Designing a nanobody against a pentapeptide repeat-containing protein

The target, a pentapeptide repeat-containing protein from Sar: MAEGTFKKVNFKEAVLSKAYAKAADFEGADFSNAVVDRVSFDGSNLKGSIFSNAVLSGTSFVGADLTDSDFTDTYMGEFNLRELCKNPTLKGTNPVTQAPTKESAGCK

The starting nanobody, numbered sequentially along its chain: QVQLQESGGGLVQAGGSLTLSCAVSGLTSSINAMGWFRQAPGKEREFVAAIIKIKDRTYYTDSVKGRFTISRDNAKNTVFLQMNSLKPEDTAVYYCAARQKKGPMTIDGAGSYDYWGQGTQVTVSS

Co-folded model of the target and the binder:
């Protein structure tokens, strides 16, 4: 998955544990209800991506573009949430689900 | 409302095993996660293990990985904690917890859980 192109791909309910997804293009990809724990999305394009009800424990988003993403009802550890909320691109509104990005993740 | 009842605690020698059970009753259809926490004397309550409804994914604190296994029996609304290779530092009151509320969840955060049992004592002697 690293450096690949997966724009708007349907990953609903998929199991992607420990996948290498660095520097890839996931713009608009749908990870709803997926198990996406211990995955690296470092440096990936996740603009407009959907993680509704996804399991994200241990997943990294360092340097990822999270603009307009949806993190509604996600599952992660306290440390992982703090790191997610520091990402400066965690902003906007998902064009499909209408979820406000930062609020959907539970960031203060 | 949801009610939780733990059982299976007791006194065990180091190296031994115990299975804790948590019977869940009441309005259980919307429970999306179950967990075990523990509190040793003089310490704060700490996360032990959780199982979430999505694909029955399990999570453990580092000190119990490889020794403890959380599981559930959907037909009986029961969650289990199999504890193997027990150590004196595992001595604590063990609490079952359940989550029904919506919103993002911190799996290891006690504040993410809505319902709690009364606790069961586990004592591991050297």
């Amino acid at each position: 998955m690293a450096e690949g192109t997966f724009k708007k791909v349907n990953f609903k309910e998929a199991v992607l544990s420990k996948a290498y997804a660095k520097a890839a293009d996931f713009e608009g990809a749908d990870f709803s209800n997926a198990v996406v724990d211990r995955v690296s999305f470092d440096g990936s394009n996740l603009k407009g991506s959907i993680f509704s009800n996804a399991v994200l424990s241990g997943t990294s988003f360092v340097g990822a573009d999270l603009t307009d993403s949806d993190f509604t009802d996600t599952y992660m550890g306290e440390f992982n949430l703090r790191e997610l909320c520091k990402n400066p691109t965690l902003k906007g509104t998902n064009p499909v689900t209408q979820a406000p990005t930062k609020e959907s993740a539970g960031c203060k | 409302q949801v009610q939780l009842q733990e059982s299976g605690g007791g006194l065990v020698q180091a190296g031994g095993s115990l299975t804790l059970s948590c019977a869940v009753s009441g309005l259980t259809s919307s429970i999306n996660a179950m967990g075990w926490f523990r509190q040793a004397p003089g310490k704060e309550r700490e996360f032990v293990a959780a199982i979430i409804k999505i694909k029955d994914r399990t999570y453990y604190t580092d000190s119990v990985k490889g020794r403890f296994t959380i599981s559930r029996d959907n037909a009986k609304n029961t969650v289990f904690l199999q504890m193997n290779s027990l150590k004196p530092e595992d001595t604590a009151v063990y609490y079952c917890a359940a989550r029904q509320k919506k919103g993002p969840m911190t799996i290891d955060g006690a504040g993410s859980y809505d319902y709690w049992g009364q606790g069961t004592q586990v004592t591991v002697s050297s």

Every structure and every verdict on binding here comes from computation, not measurement.

1. The first design swaps R to Y at position 57, in CDR2. The starting nanobody, our parent, has no reliable pose from which to read contacts. Does the swap improve the modelled fit? Prediction: yes, greatly, and this design becomes the parent. Binder Y57 packs against target V35, D37 and V55 and hydrogen-bonds to target D37 and S57. Tyrosine probably suits this mixed patch by offering both a greasy ring and a polar tip.

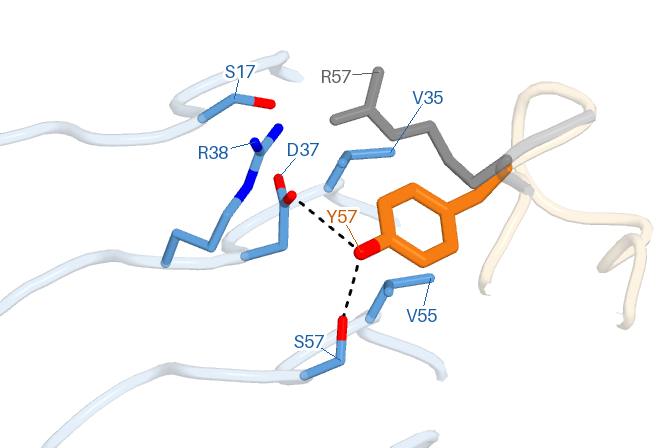
R to Y at position 57 near target V35, D37, V55 and S57, with the old side chain gray, the new one orange and target residues blue. The close-ups each come from a single predicted structure, whose polar contacts are dashed; the text counts only contacts that most of the models share.

2. Next is K to I at position 55, in CDR2. The lysine rests on target E13, V15 and V35 and hydrogen-bonds to the E13 backbone. Does the swap help predicted binding, or is it a liability? Prediction: it's a serious liability. No dependable pose remains, perhaps because isoleucine lacks lysine's reach and charged tip.

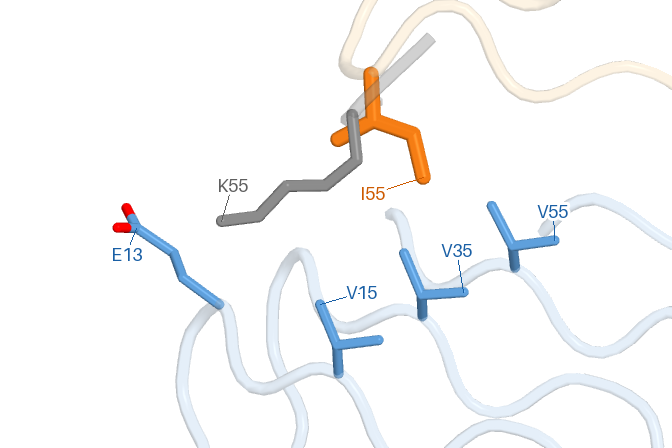
K to I at position 55, with target E13, V15, V35 and V55.

3. In CDR3, binder D108 hydrogen-bonds to the backbone of target E78, close to that residue's own negative charge. Does D to N at position 108 reduce predicted affinity? Prediction: yes, it reduces it. Asparagine keeps the hydrogen bond and removes the like-charge pairing, and binder Y57 gains packing on target S57, so the contacts do not explain the loss.

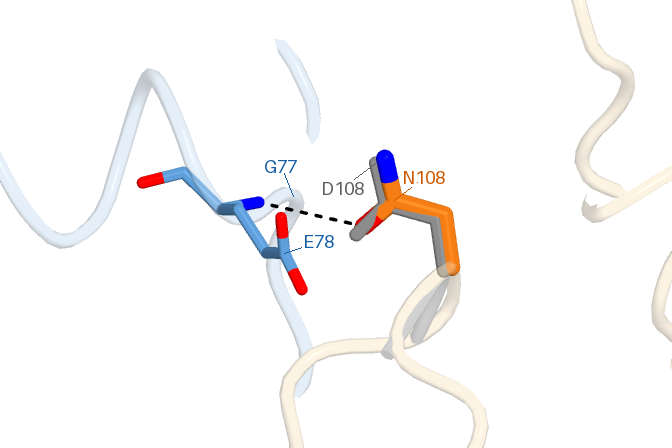
D to N at position 108, with target G77 and E78.

4. Binder I52, in CDR2, leans on target Y75. Does I to L at position 52 leave predicted affinity intact? Prediction: affinity actually increases, giving a new parent. Leucine touches both target V55 and Y75, and binder I54 now meets target N33. Branching farther from the backbone seems to let leucine span the two hydrophobic side chains.

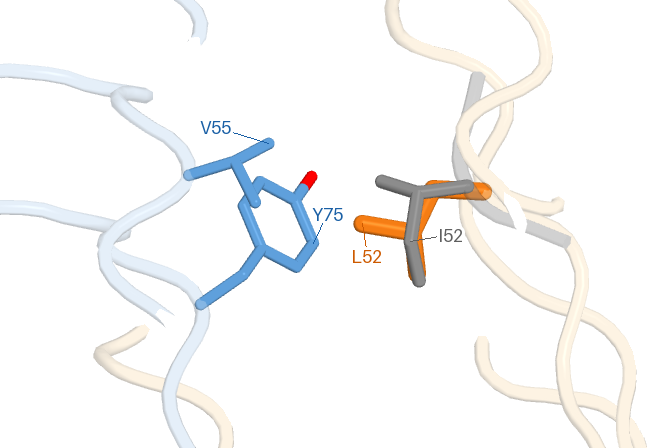
I to L at position 52, with target V55 and Y75.

5. This design swaps M to F at position 105 and G to Y at position 109, both in CDR3. The methionine packs against target Y75 and pairs backbone to backbone with target T74 and M76; the glycine grazes target E78. Is predicted binding diminished? Prediction: yes, greatly. Phenylalanine keeps methionine's contacts, but tyrosine finds no steady partner. Despite new packing elsewhere, binder T106 slips off target L81 and binder D108 stops packing on E78. Added bulk may shift the loop, though neither swap is isolated.

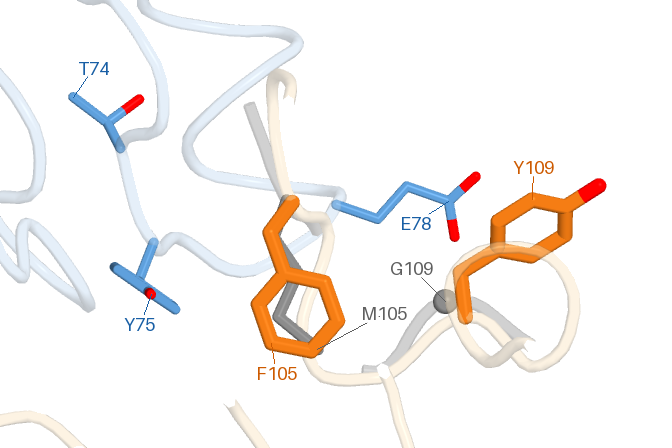
M to F at position 105 and G to Y at position 109, with target T74, Y75 and E78.

6. Binder Y57 covers target V35, D37 and V55 and hydrogen-bonds to target D37 and S57. Does Y to N at position 57 improve the modelled fit? Prediction: no, binding worsens sharply. The nanobody has no convincing pose. A short amide can form hydrogen bonds, but presumably cannot replace the ring's reach and surface.

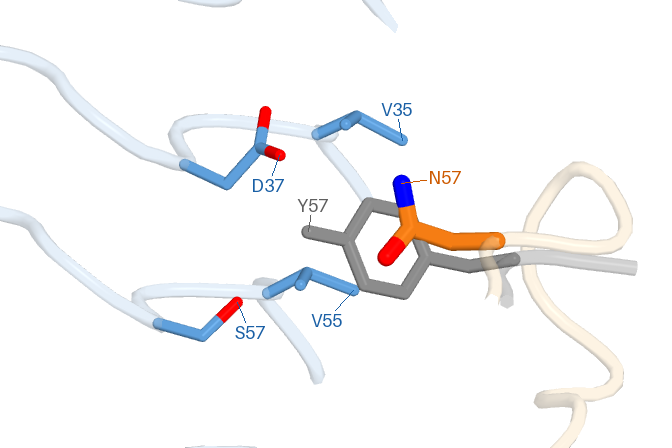
Y to N at position 57, with target V35, D37, V55 and S57.

7. Now take G to Q at position 103 with G to A at position 109, in CDR3. The first glycine's backbone hydrogen-bonds to target D73; the second brushes target E78. Does the pair help predicted binding, or is it a liability? Prediction: it's a major liability. The D73 bond survives, alanine meets E78 and binder T106 reaches target G77, yet the same packing disappears as in design 5. Both designs replace G109, hinting that the loop needs glycine's small size or flexibility there, though that swap is never made alone.

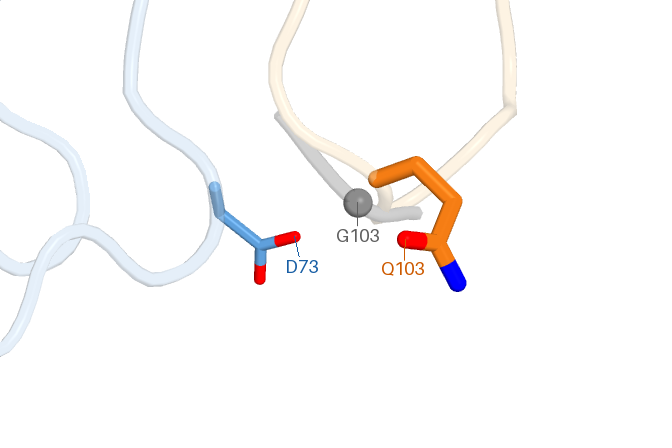
G to Q at position 103, with target D73.

8. This design pairs G to Y at position 103 with M to V at position 105. In the parent, the glycine bonds to target D73, while the methionine lies on target Y75 and bonds to the backbones flanking it. Do the swaps reduce predicted affinity? Prediction: yes, by a lot. Tyrosine keeps the D73 bond, adds one to the backbone of target E103 and touches target G106. Valine, however, only skims target T74, and binder I54 leaves Y75. Losing the backbone pairing is a plausible cost.

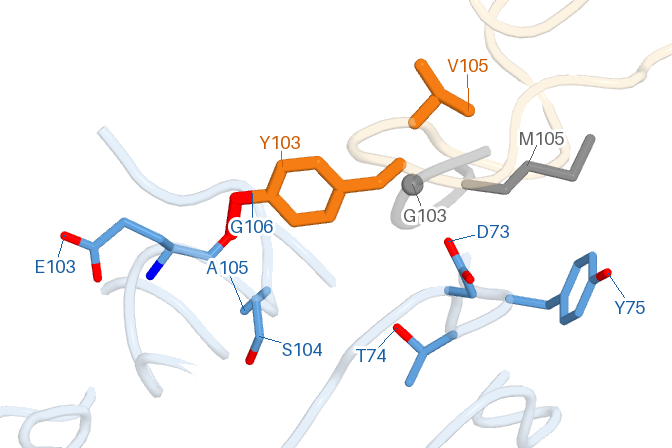
G to Y at position 103 and M to V at position 105, with target D73, T74, Y75, E103 and G106.

9. What about G to Y at position 103 alone, where the glycine bonds to target D73? Does it leave predicted affinity intact? Prediction: no, affinity drops. Tyrosine again reaches target E103 and G106, but the D73 bond goes, as do binder M105's bond to target T74 and packing on target Y75 and L81 by binder I54 and T106. The ring may displace the loop. The drop is milder than in design 8, suggesting that valine did additional harm there.

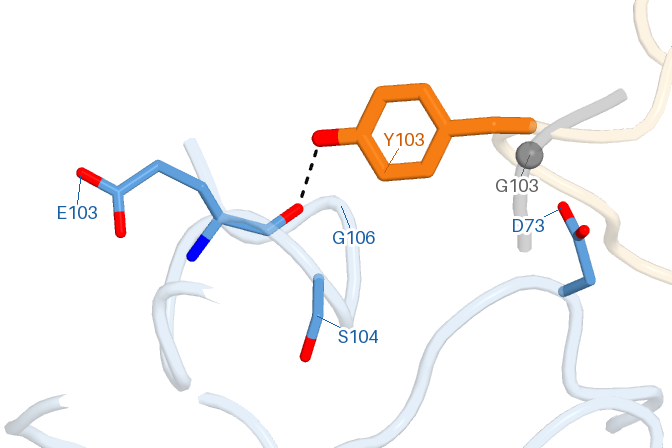
G to Y at position 103, with target D73, E103, S104 and G106.

10. Here we have I to T at position 54, in CDR2, and G to E at position 103. The isoleucine contacts target N33, V55 and Y75; the glycine bonds to target D73. Is predicted binding diminished? Prediction: yes, severely. Threonine gains a bond to the backbone of target N53 but loses Y75, and glutamate makes only glancing contacts. Binder N32 gains a backbone bond to Y75, while binder K55, Y57 and Y59 each lose a contact. Less hydrophobic cover and an acid near D73 could both contribute.

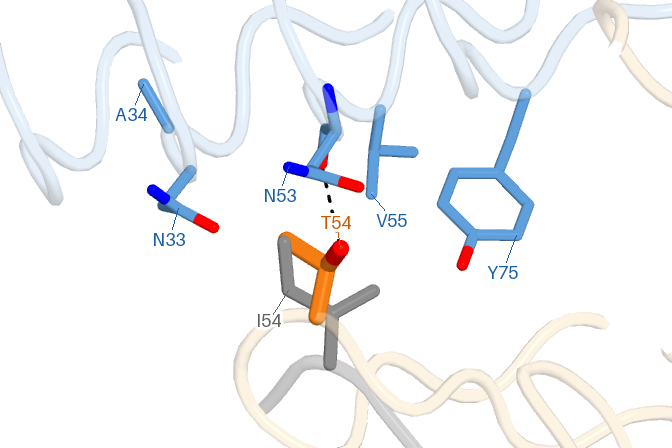
I to T at position 54, with target N33, N53, V55 and Y75.

11. Binder L52 bridges target V55 and Y75. Does L to A at position 52 improve the modelled fit? Prediction: no, binding is far worse. The pose becomes unreliable. A methyl group is probably too small for a space that isoleucine fills in part and leucine fills better.

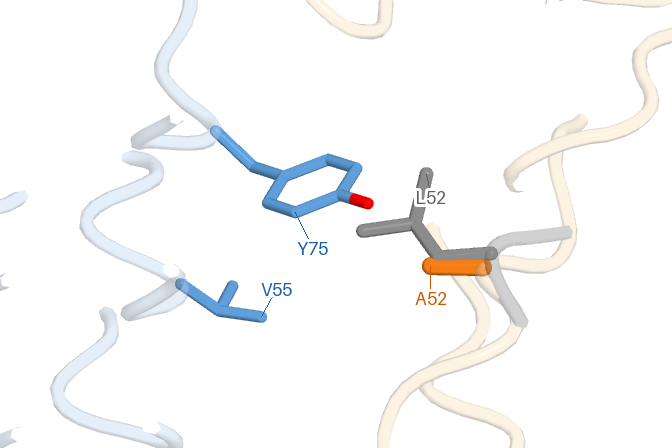
L to A at position 52, with target V55 and Y75.

12. Binder P104, in CDR3, sits against target A105. Does P to N at position 104 help predicted binding, or is it a liability? Prediction: it improves binding greatly, and this becomes the parent. Asparagine keeps that contact and hydrogen-bonds to target T74 and the backbones of target F71 and S104. Its amide likely satisfies polar groups that proline cannot, outweighing binder T106's lost contact with target L81.

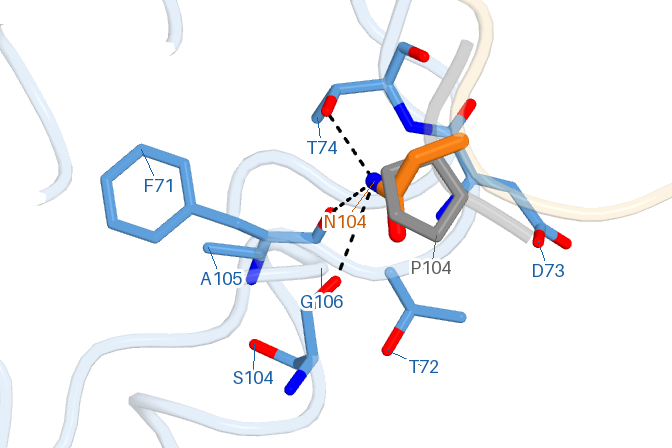
P to N at position 104, with target F71, T74, S104 and A105.

13. Binder Y59, in CDR2, rests on target S57. Does Y to H at position 59 reduce predicted affinity? Prediction: yes, it does. Histidine hydrogen-bonds to that serine, but binder Y57 loses its own bond to it, and binder D108 stops packing on target G77. The new bond may merely replace a more useful one.

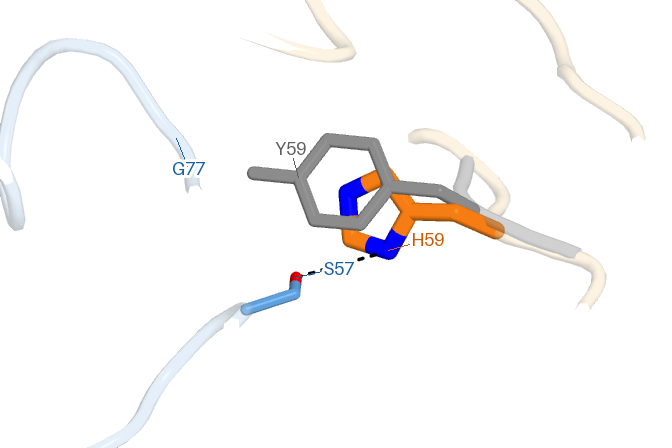
Y to H at position 59, with target S57 and G77.

14. Consider N to I at position 104 with T to V at position 106, in CDR3. The asparagine bonds to target F71, T74 and S104 and touches target A105; the threonine packs against target E78. Is predicted affinity left intact? Prediction: no, it falls. Valine keeps the E78 contact, while isoleucine packs on T74 and A105 without hydrogen bonds. Those missing bonds are the likelier cause.

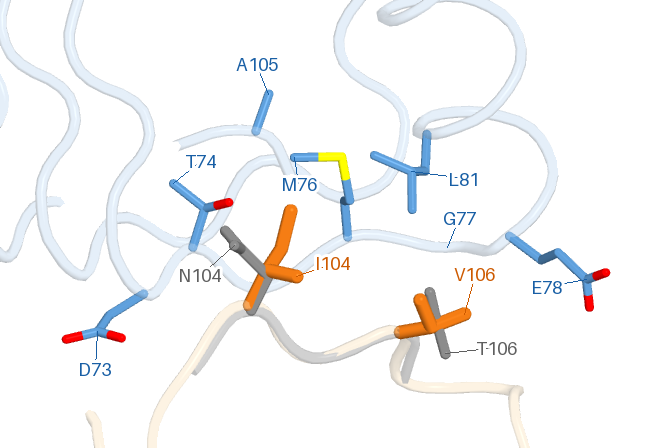
N to I at position 104 and T to V at position 106, with target T74, E78 and A105.

15. This design combines K to R at position 55 with N to H at position 104. The lysine now lies across target V15 and V35; the asparagine bonds to target F71, T74 and S104. Is predicted binding diminished? Prediction: yes, sharply. Arginine bonds to the backbone of target E13 but leaves V15, and binder I54 leaves target N33. Histidine keeps the T74 bond and adds packing on target M76 and L81, but loses the bonds to the target backbone. Either larger side chain may fit poorly.

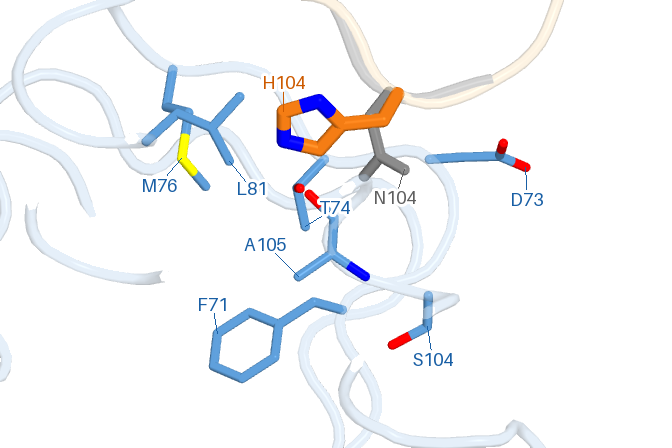
N to H at position 104, with target F71, T74, M76, L81 and S104.

16. Now try N to I at position 32, in CDR1, with T to V at position 106. The asparagine only grazes target Y75, and the threonine meets target E78. Do the swaps improve the modelled fit? Prediction: yes, binding improves, and both pass to the new parent. Each new residue touches what the old one did, and binder N104 loses its packing on target A105, so the contacts explain little. Neither swap can claim the gain, although valine appears tolerable, pointing again to position 104 in design 14.

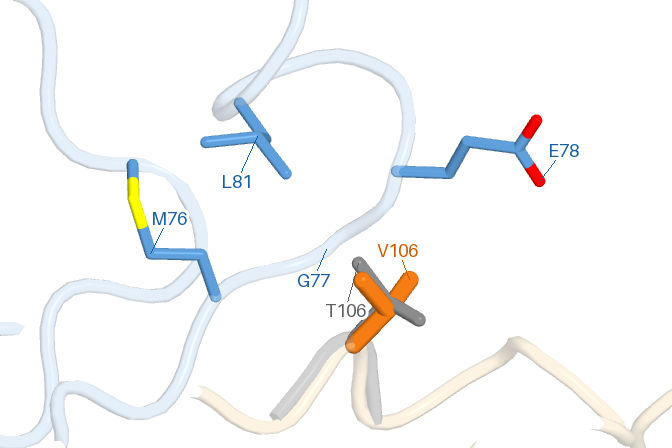
T to V at position 106, with target G77, E78 and L81.

17. Binder Y57 still packs on target V35, D37 and V55 and bonds to target D37 and S57. Does Y to Q at position 57 help predicted binding, or is it a liability? Prediction: it's a liability. Glutamine retains only the V35 contact. Like arginine and asparagine, it apparently cannot reproduce tyrosine's combination of ring and hydroxyl.

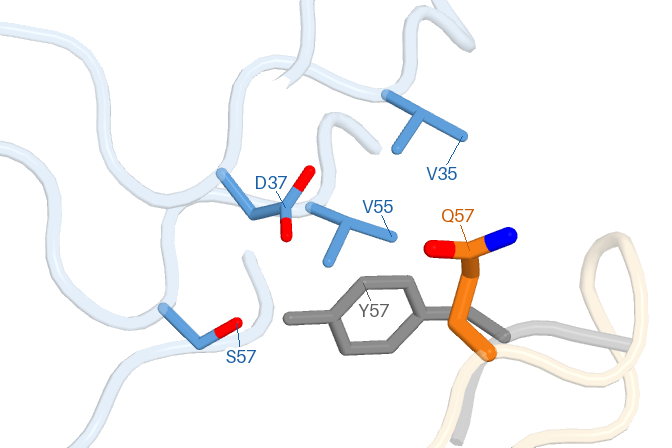
Y to Q at position 57, with target V35, D37, V55 and S57.

The best overall is design 16, with a confidently modelled interface and far better predicted binding than the start. It carries N to I at position 32, I to L at 52, R to Y at 57, P to N at 104 and T to V at 106.

Its sequence: QVQLQESGGGLVQAGGSLTLSCAVSGLTSSIIAMGWFRQAPGKEREFVAAILKIKDYTYYTDSVKGRFTISRDNAKNTVFLQMNSLKPEDTAVYYCAARQKKGNMVIDGAGSYDYWGQGTQVTVSS

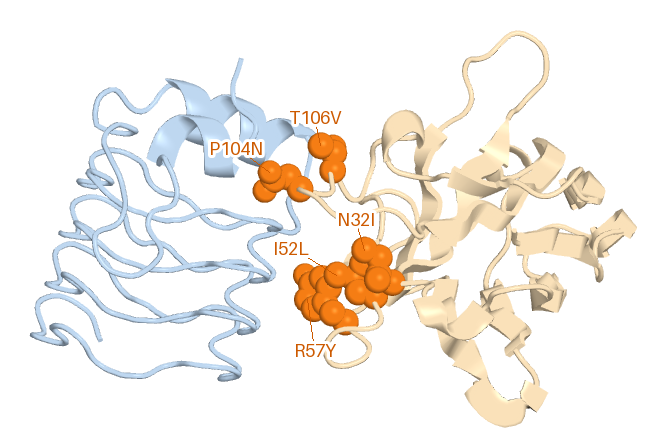
The final complex, with the target pale blue, the binder pale orange and side chains that differ from the start as orange spheres.

What does this target want? In CDR2, the predictions favor hydrophobic bulk from binder L52 and I54 over target V55 and Y75, lysine at 55 across target V15 and V35, and tyrosines at 57 and 59. Binder Y57 both packs and hydrogen-bonds, reaching target D37 and S57.

In CDR3, they favor glycine at 103 beside target D73 and a compact amide at 104, bonding to target F71, T74 and S104. Binder M105 and I107 pack on target Y75 and pair with the neighboring target backbone, while binder V106 and D108 meet target E78.

The predictions argue against shrinking binder position 52, replacing either tyrosine, putting isoleucine at 55 or neutralizing D108 with asparagine. They also disfavor a bulky residue at 103 and, less certainly, valine at 105 or a side chain at 109. An added hydrogen bond or a removed like charge is no guarantee of better predicted binding.